# Side-chain changes in a nanobody against a Streptomyces FERM domain-containing protein

Target, a FERM domain-containing protein from Streptomyces: MPSKFVTPDPQEIVNALGVEPETTGETQTTVNLVDVTGEDLTFSYDAVGQSVTVRWCTPSGKVLLNMFREGAILLRVQEGDGETRLVVEFETGDTSGELRVQVFPEVSITETSLFS

Starting nanobody, numbered sequentially rather than by an antibody scheme: EVQLVESGGGLVQAGGSLRLFCAASGFTFDYYLTAWLRQAPGKRREWVADISNDGDIDYADSVKDRFTISRDNAKNTVSLQMNSLKPEDTAIYFCARTTIKIDIGGGYTLIVRRYWGQGTQVTVSS

The predicted pose of the binder on its target:
Amino acid sequence: MPSKFVTPDPQEIVNALGVEPETTGETQTTVNLVDVTGEDLTFSYDAVGQSVTVRWCTPSGKVLLNMFREGAILLRVQEGDGETRLVVEFETGDTSGELRVQVFPEVSITETSLFS
Amino acid sequence: EVQLVESGGGLVQAGGSLRLFCAASGFTFDYYLTAWLRQAPGKRREWVADISNDGDIDYADSVKDRFTISRDNAKNTVSLQMNSLKPEDTAIYFCARTTIKIDIGGGYTLIVRRYWGQGTQVTVSS
């Protein structure tokens, strides 16, 4: 069975983060994390295109992170041990990986790729 | 881990000056940006200035030409010289540092993380 990008019900994002996801393209959904984090931080995903985007900038306009990655197969919202995060799993024929966007208590982003 | 400690805050009359220091300790990182932010009572946290480890500097319009950010790499400190202080500059001033680390070894790992100091109070009386 071909992989699909399994994404959460938007209500799970609202429940965990207090942010209403917005449709921002034909198939793209954007979670604007500015109010929950105090950071110029957005997380977008496209269930059809099987991709995610993370953009994190300073108030001066400096880019801390601007990433786009295809091959997403699972997005989930995790809460536990005083932390809240978005986690994306990736799988292609040549790579696997994970993106973790910790939203609370502090913003922390980890992206991994493992090559085959 | 990285530890940030602010100092230099205090009480000063309008028109006066203060110099804040942010001392950093911990691991050396590939890239880092150090920022000053401030939060007045009942207000949102406001960005003031930042400086990258390669020397790129920016200021908020409200403090431009009055405040100067600088770094001393030998001492691993960043300072904020605040001149011509106004009562509206009264706030807790925070030092924050964003680090970017890249590990390569059989794969690729990117870590972007922000660290905060405890803050130092600046009070400007009229």
């Amino acid at each position: 069975m071909p992989s699909k990008f399994v994404t959460p019900d938007p209500q799970e994002i609202v429940n965990a983060l207090g942010v209403e996801p917005e449709t921002t393209g034909e198939t793209q959904t954007t979670v604007n994390l500015v109010d929950v984090t105090g950071e110029d931080l957005t997380f977008s995903y496209d269930a059809v295109g099987q991709s995610v985007t993370v953009r994190w900038c300073t108030p001066s306009g400096k880019v801390l992170l601007n990433m786009f990655r295809e091959g997403a197969i699972l997005l989930r919202v995790q809460e536990g041990d005083g932390e809240t995060r978005l986690v994306v799993e990736f799988e292609t024929g040549d790579t696997s990986g994970e993106l973790r966007v910790q939203v609370f208590p502090e913003v922390s982003i980890t992206e991994t790729s493992l090559f085959s | 881990e990285v530890q940030l400690v602010e100092s230099g805050g205090g009480l000063v009359q309008a028109g006066g000056s203060l110099r804040l220091f942010c001392a950093a300790s911990g691991f050396t990182f590939d890239y880092y940006l150090t920022a000053w932010l401030r939060q007045a009572p009942g207000k949102r946290r406001e960005w003031v200035a930042d400086i990258s480890n390669d020397g790129d500097i920016d200021y908020a319009d409200s403090v431009k030409d009055r405040f100067t950010i600088s770094r001393d790499n030998a001492k691993n400190t960043v300072s904020l010289q605040m001149n011509s202080l106004k009562p509206e500059d009264t706030a807790i001033y925070f030092c924050a540092r964003t680090t970017i680390k890249i590990d390569i070894g059989g794969g690729y790992t990117l870590i972007v993380r922000r660290y905060w100091g405890q803050g130092t109070q600046v009070t400007v009386s009229s």

All structures and binding outcomes described here are computed, not measured.

## 1. D56Q, T98M and Y108S

With D56Q, T98M and Y108S in the binder, predicted affinity decreases. Binder Q56 loses most of aspartate's packing against target K62, while M98 adds target W56 to its contact with L64. Binder S108 keeps the backbone hydrogen bond to target S113 but loses tyrosine's packing there. The losses may outweigh the gain, and the starting design remains the baseline.

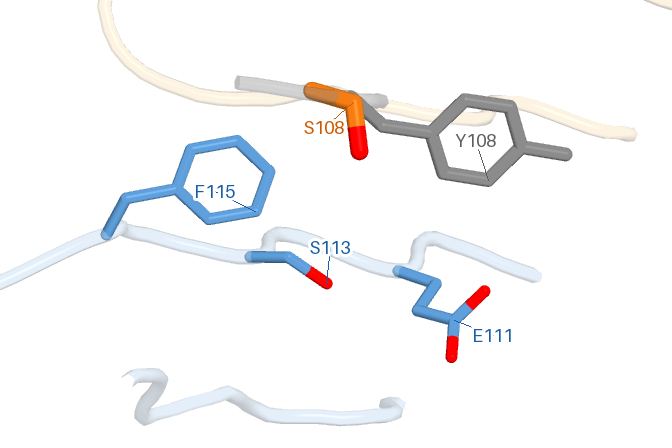
Y108S with target E111, S113 and F115, showing the old side chain in gray, the new in orange and target residues in blue. The close-ups each come from a single predicted structure, whose polar contacts are dashed; the description keeps to bonds found in a majority of the models.

## 2. T98V and I111V

T98V and I111V, both in CDR3, are expected to enhance affinity. Position 98 still packs against target L64, and exchanging a hydroxyl for a methyl plausibly suits that nonpolar neighbor. Position 111 only grazes target I109 and T110, before and after. Elsewhere, binder L110 gains packing against target E111, and binder W116 a hydrogen bond to target E106. Neither change is isolated, and both enter the baseline.

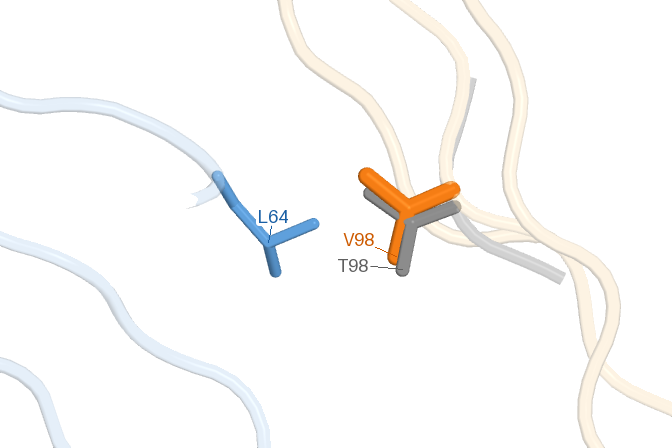
T98V beside target L64.

## 3. F29S, N53S and Y108F

Combining F29S, N53S and Y108F makes computed binding go up. Positions 29 (CDR1) and 53 (CDR2) have no lasting target contact in either form. The ring at 108 shifts its packing from target S113 to the aromatic F115, keeping its E111 contact and backbone bond to S113. Binder R113 now meets target S108, binder W116 trades its hydrogen bond for packing, and binder L110 loses its added packing. No single change can be credited, and all three are carried forward.

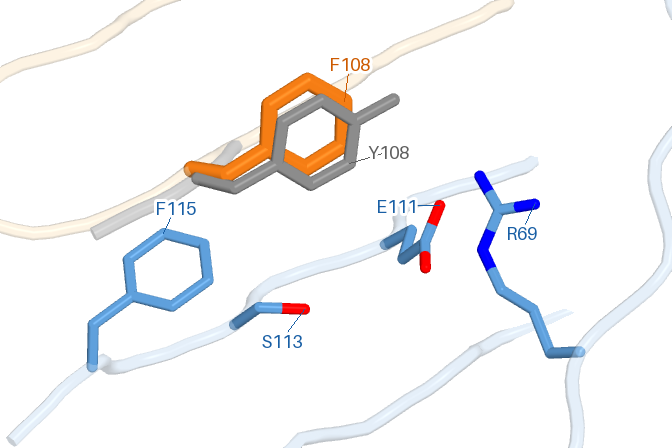
Y108F with target R69, E111, S113 and F115.

## 4. D50P and T109L

With D50P and T109L, predicted affinity decreases sharply. In the baseline, binder D50 in CDR2 forms a hydrogen bond to target S60 and a salt bridge to K62, while binder T109 only brushes target E111 and T112. The variant has no reliably modelled complex. Proline cannot supply aspartate's interactions and may distort the backbone, making it the likelier cause. Neither change is kept.

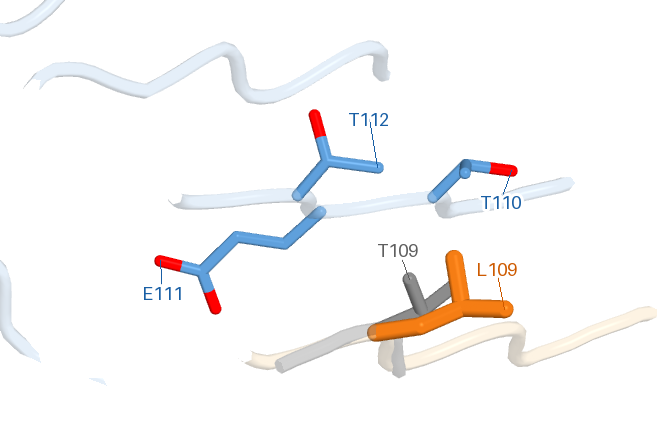
T109L with target T110, E111 and T112.

## 5. L33P, G107K and L110F

L33P, G107K and L110F are expected to reduce affinity greatly and are discarded. Binder K107 gains packing against target T112 and L114, and binder F110 against target L65 and E111. However, position 33 in CDR1 leaves target T58 and K62 for L64, and binder D50 loses its salt bridge to target K62. Disruption around this lysine may cost more than the new packing returns.

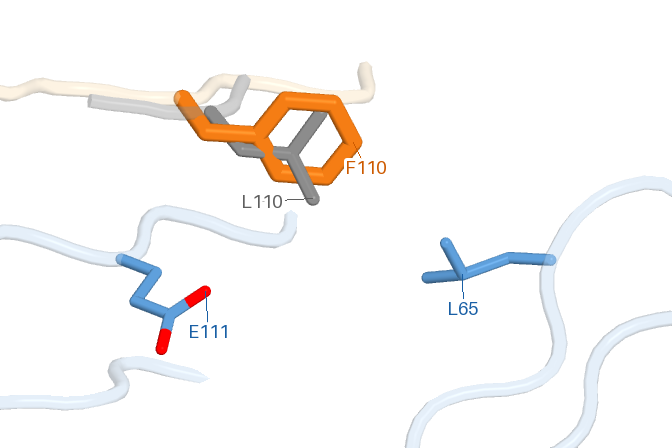
L110F with target L65 and E111.

## 6. T34D

With T34D alone, predicted affinity increases, and the variant becomes the baseline. Neither threonine nor aspartate at this CDR1 position holds a contact with the target, so the contacts do not explain the gain.

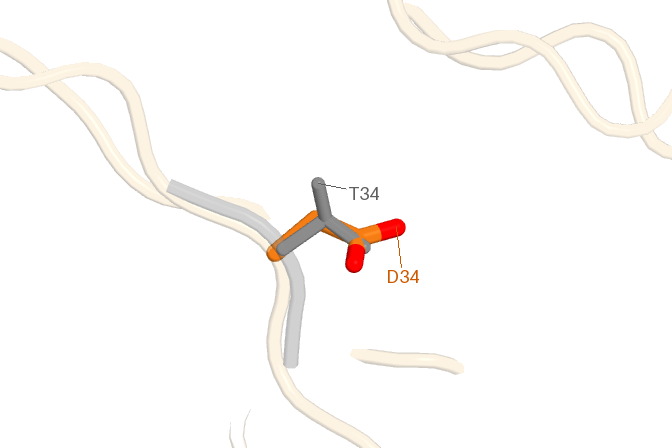
T34D, with no target residue near enough to draw.

## 7. V98L, F108Y and R114M

When V98L, F108Y and R114M are combined, computed binding goes down steeply. Binder positions 98 and 108 keep their contacts. M114 still rests against target W56 but loses arginine's salt bridge to target E39, along with its packing and backbone bond to V107. Binder L33 and D56 also stop packing against target K62, and binder T109 against target T112. Losing the arginine is the most plausible cause, though it is not isolated. The baseline stands.

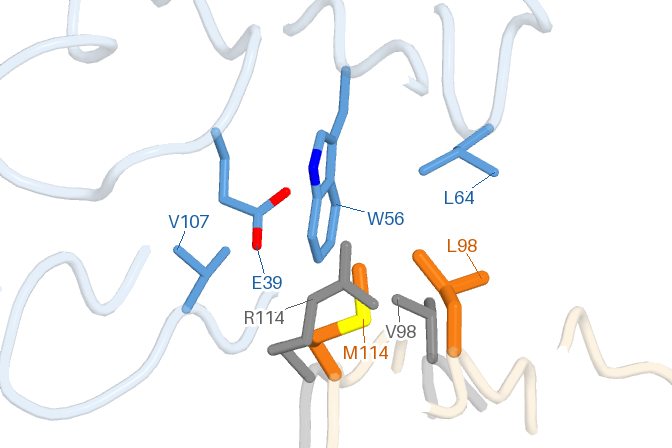
R114M and V98L with target E39, W56, L64 and V107.

## 8. L33N

L33N leaves predicted affinity about the same and is not adopted. Leucine packs against target T58 and K62, whereas asparagine only skims these residues and L64. Binder V112 gains contact with target L65, so leucine's packing may be either dispensable or compensated.

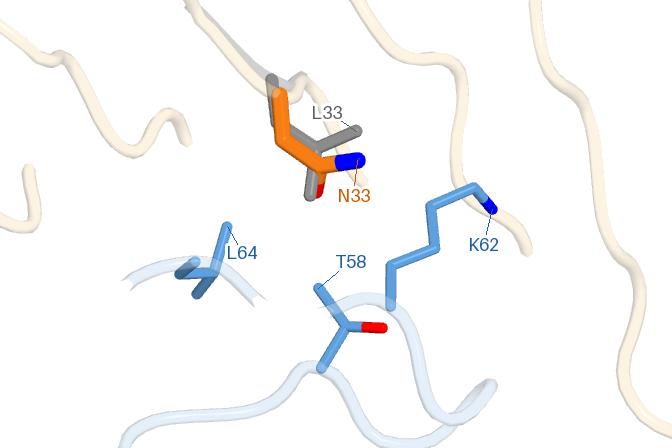
L33N with target T58, K62 and L64.

## 9. G107Q and F108Y

With G107Q and F108Y, computed binding is essentially unchanged. Binder Q107, like glycine, makes only glancing contact. Binder Y108 keeps the backbone bond to target S113 and moves its packing from target F115 to S113, apparently an even exchange. The baseline is retained.

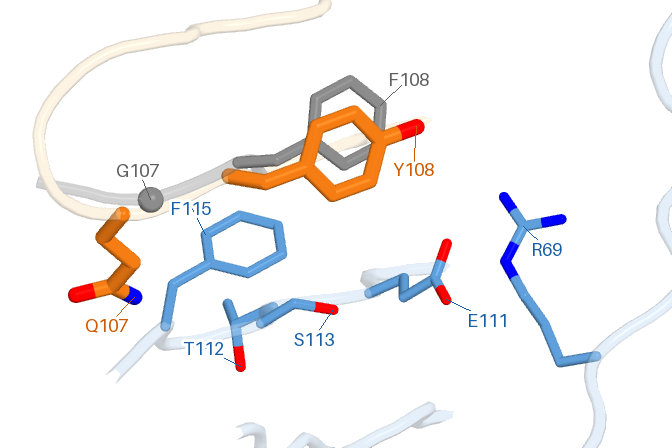
F108Y and G107Q with target R69, E111, T112, S113 and F115.

## 10. D56W, G107F and V111W

D56W, G107F and V111W cause a large decrease in predicted affinity and are dropped. Baseline D56 both packs against target K62 and forms a salt bridge with it, while tryptophan hardly reaches it. Binder F107 gains target L114, and position 111 still contacts target T110. Nearby, binder F108 and V112 gain packing and T109 loses it. Added bulk seems a poor substitute for the charge pair, although it may also strain CDR3.

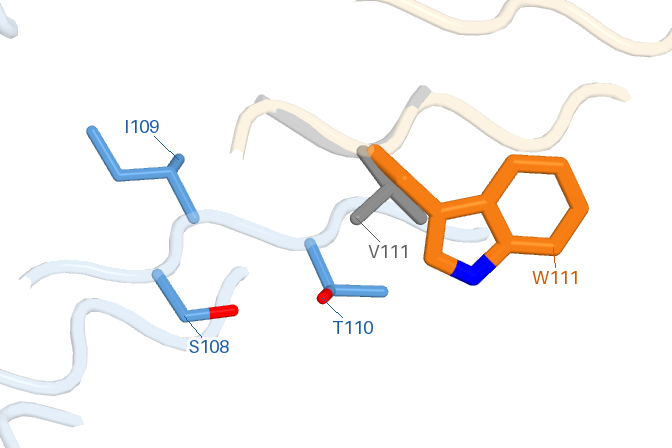
V111W with target S108, I109 and T110.

## 11. F108Y

F108Y alone is expected to have little effect on affinity. The ring again moves from target F115 to S113 with the backbone bond intact, suggesting that either aromatic residue serves here. The baseline keeps F108.

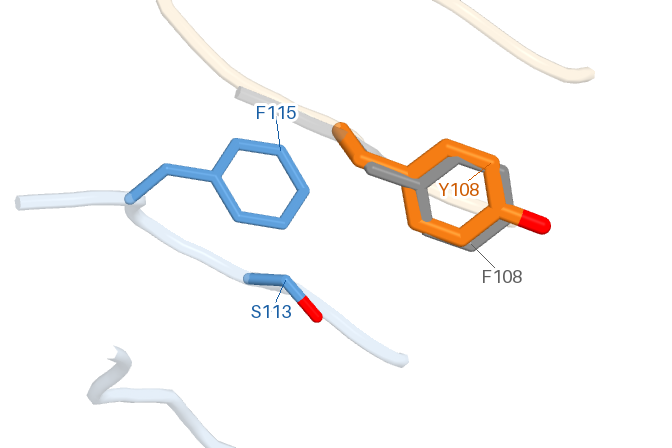
F108Y with target S113 and F115.

## 12. D56Y, L110H and R113F

With D56Y, L110H and R113F, computed binding goes down markedly. Binder Y56 gives up the salt bridge and most contact with target K62. Binder H110 retains the backbone bond to target E111, and binder F113 the packing against target S108. Packing also disappears between binder V98 and target W56, and between binder R114 and target V107. Charge loss at binder position 56 is again a candidate cause. None of the changes is kept.

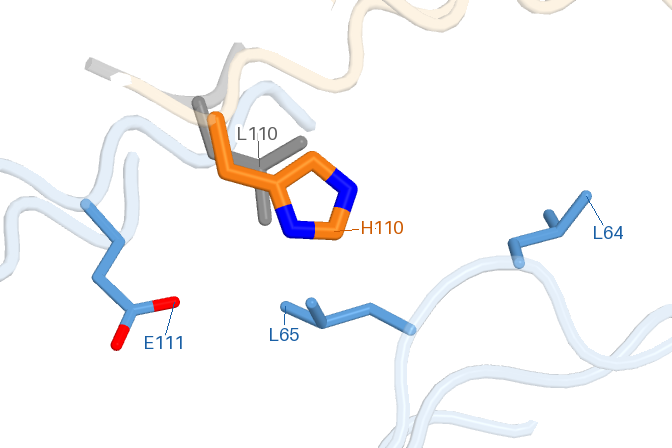
L110H with target L64, L65 and E111.

## 13. I104F

After I104F, predicted affinity holds roughly level. Neither side chain at this CDR3 position engages the target consistently, which fits the outcome. The baseline keeps isoleucine.

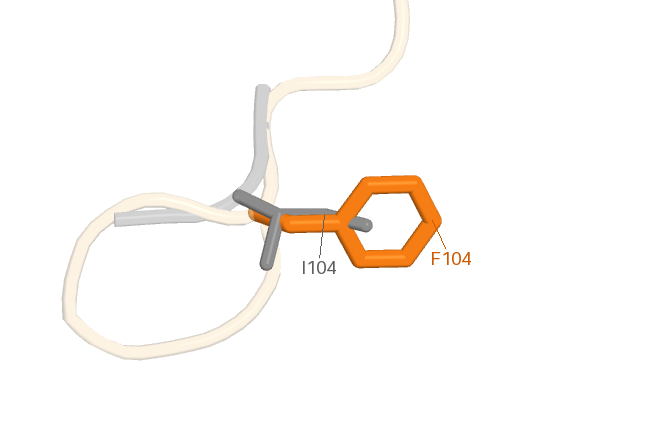
I104F, with no target residue within drawing range.

## 14. S29F, V98R and F108L

S29F, V98R and F108L are expected to reduce affinity severely and are rejected. No dependable binding geometry emerges, so only the old contacts offer clues. Binder S29 has no stable contact, V98 lies against target W56 and L64, and binder F108 against target F115. A long, charged arginine probably fits poorly at the nonpolar site around 98, and losing the ring at 108 may contribute.

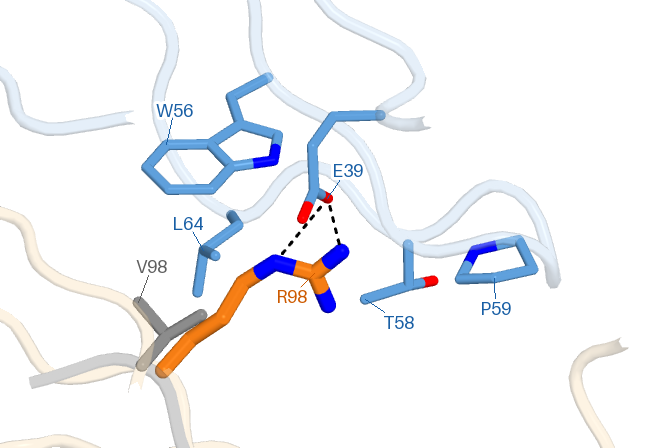
V98R with target E39, W56, T58, P59 and L64.

## 15. L33Q, D56N and V112D

With L33Q, D56N and V112D, predicted affinity decreases greatly, and the binder cannot be placed with confidence. Baseline V112 packs against target W56 and forms a backbone bond to I109, so aspartate would probably bury a charge beside the aromatic ring. D56N also removes a charge partner of target K62, and L33Q alters another of its neighbors. These effects cannot be separated, and the baseline stays.

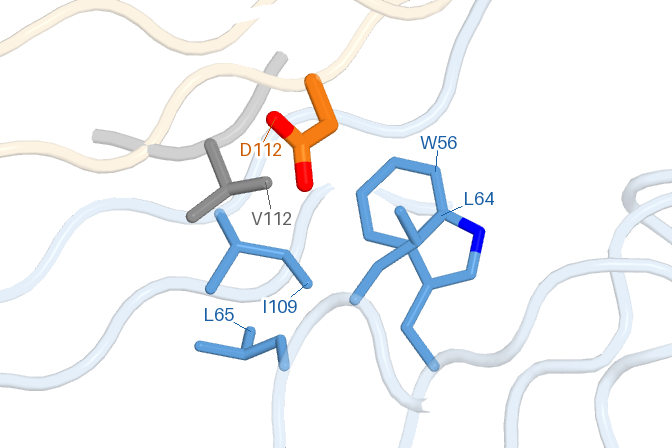
V112D with target W56, L64, L65 and I109.

## 16. G107Q and R114M

Pairing G107Q with R114M makes computed binding go down. Binder M114 keeps the packing against target W56 and the backbone bond to V107, but merely touches E39 where arginine forms a salt bridge. Binder Q107 gains target L114, binder V112 gains target L65, and binder L33 loses target T58. Since G107Q is tolerated in variant 9, the missing charge is the likelier cause. Neither change is retained.

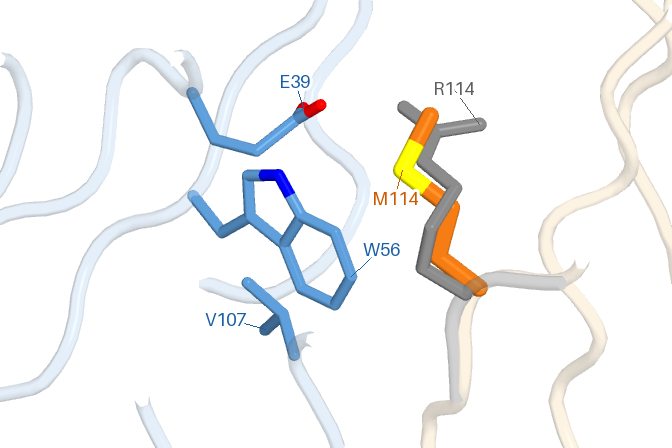
R114M with target E39, W56 and V107.

## Final design and target preferences

The best design is variant 6, which carries F29S, T34D, N53S, T98V, Y108F and I111V. Its predicted affinity is far above that of the starting design, and its interface is modelled with confidence.

Final sequence: EVQLVESGGGLVQAGGSLRLFCAASGFTSDYYLDAWLRQAPGKRREWVADISSDGDIDYADSVKDRFTISRDNAKNTVSLQMNSLKPEDTAIYFCARVTIKIDIGGGFTLVVRRYWGQGTQVTVSS

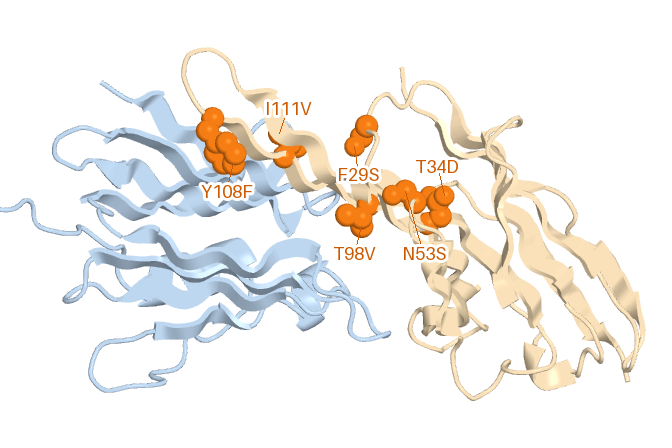
The final complex, with the target in pale blue, the binder in pale orange and side chains that differ from the start as orange spheres.

The predictions favor a CDR3 that pairs along the target's terminal strand, with backbone hydrogen bonds from binder 108, 110, 112 and 114 to target S113, E111, I109 and V107, respectively. They favor compact nonpolar side chains at binder 98 and 112 against target W56, phenylalanine or tyrosine at binder 108, and arginine at binder 114 opposite target E39.

At the target loop spanning T58 to K62, they favor acidic binder residues at 50, 56 and 58, all forming salt bridges to K62. In the binder framework, W47 packs against target P59 and S60, and R44 pairs with target D35, although binder 44, 47 and 58 are never varied. Aspartate at binder 34 is favored for reasons the contacts do not reveal.

The changes to avoid, inferred from variants that alter several positions at once, are removing charge partners of target K62 or E39, placing a charge at binder 98 or 112, and introducing proline at binder 33 or 50. Extra packing elsewhere does not rescue predicted affinity in any variant that loses one of those salt bridges.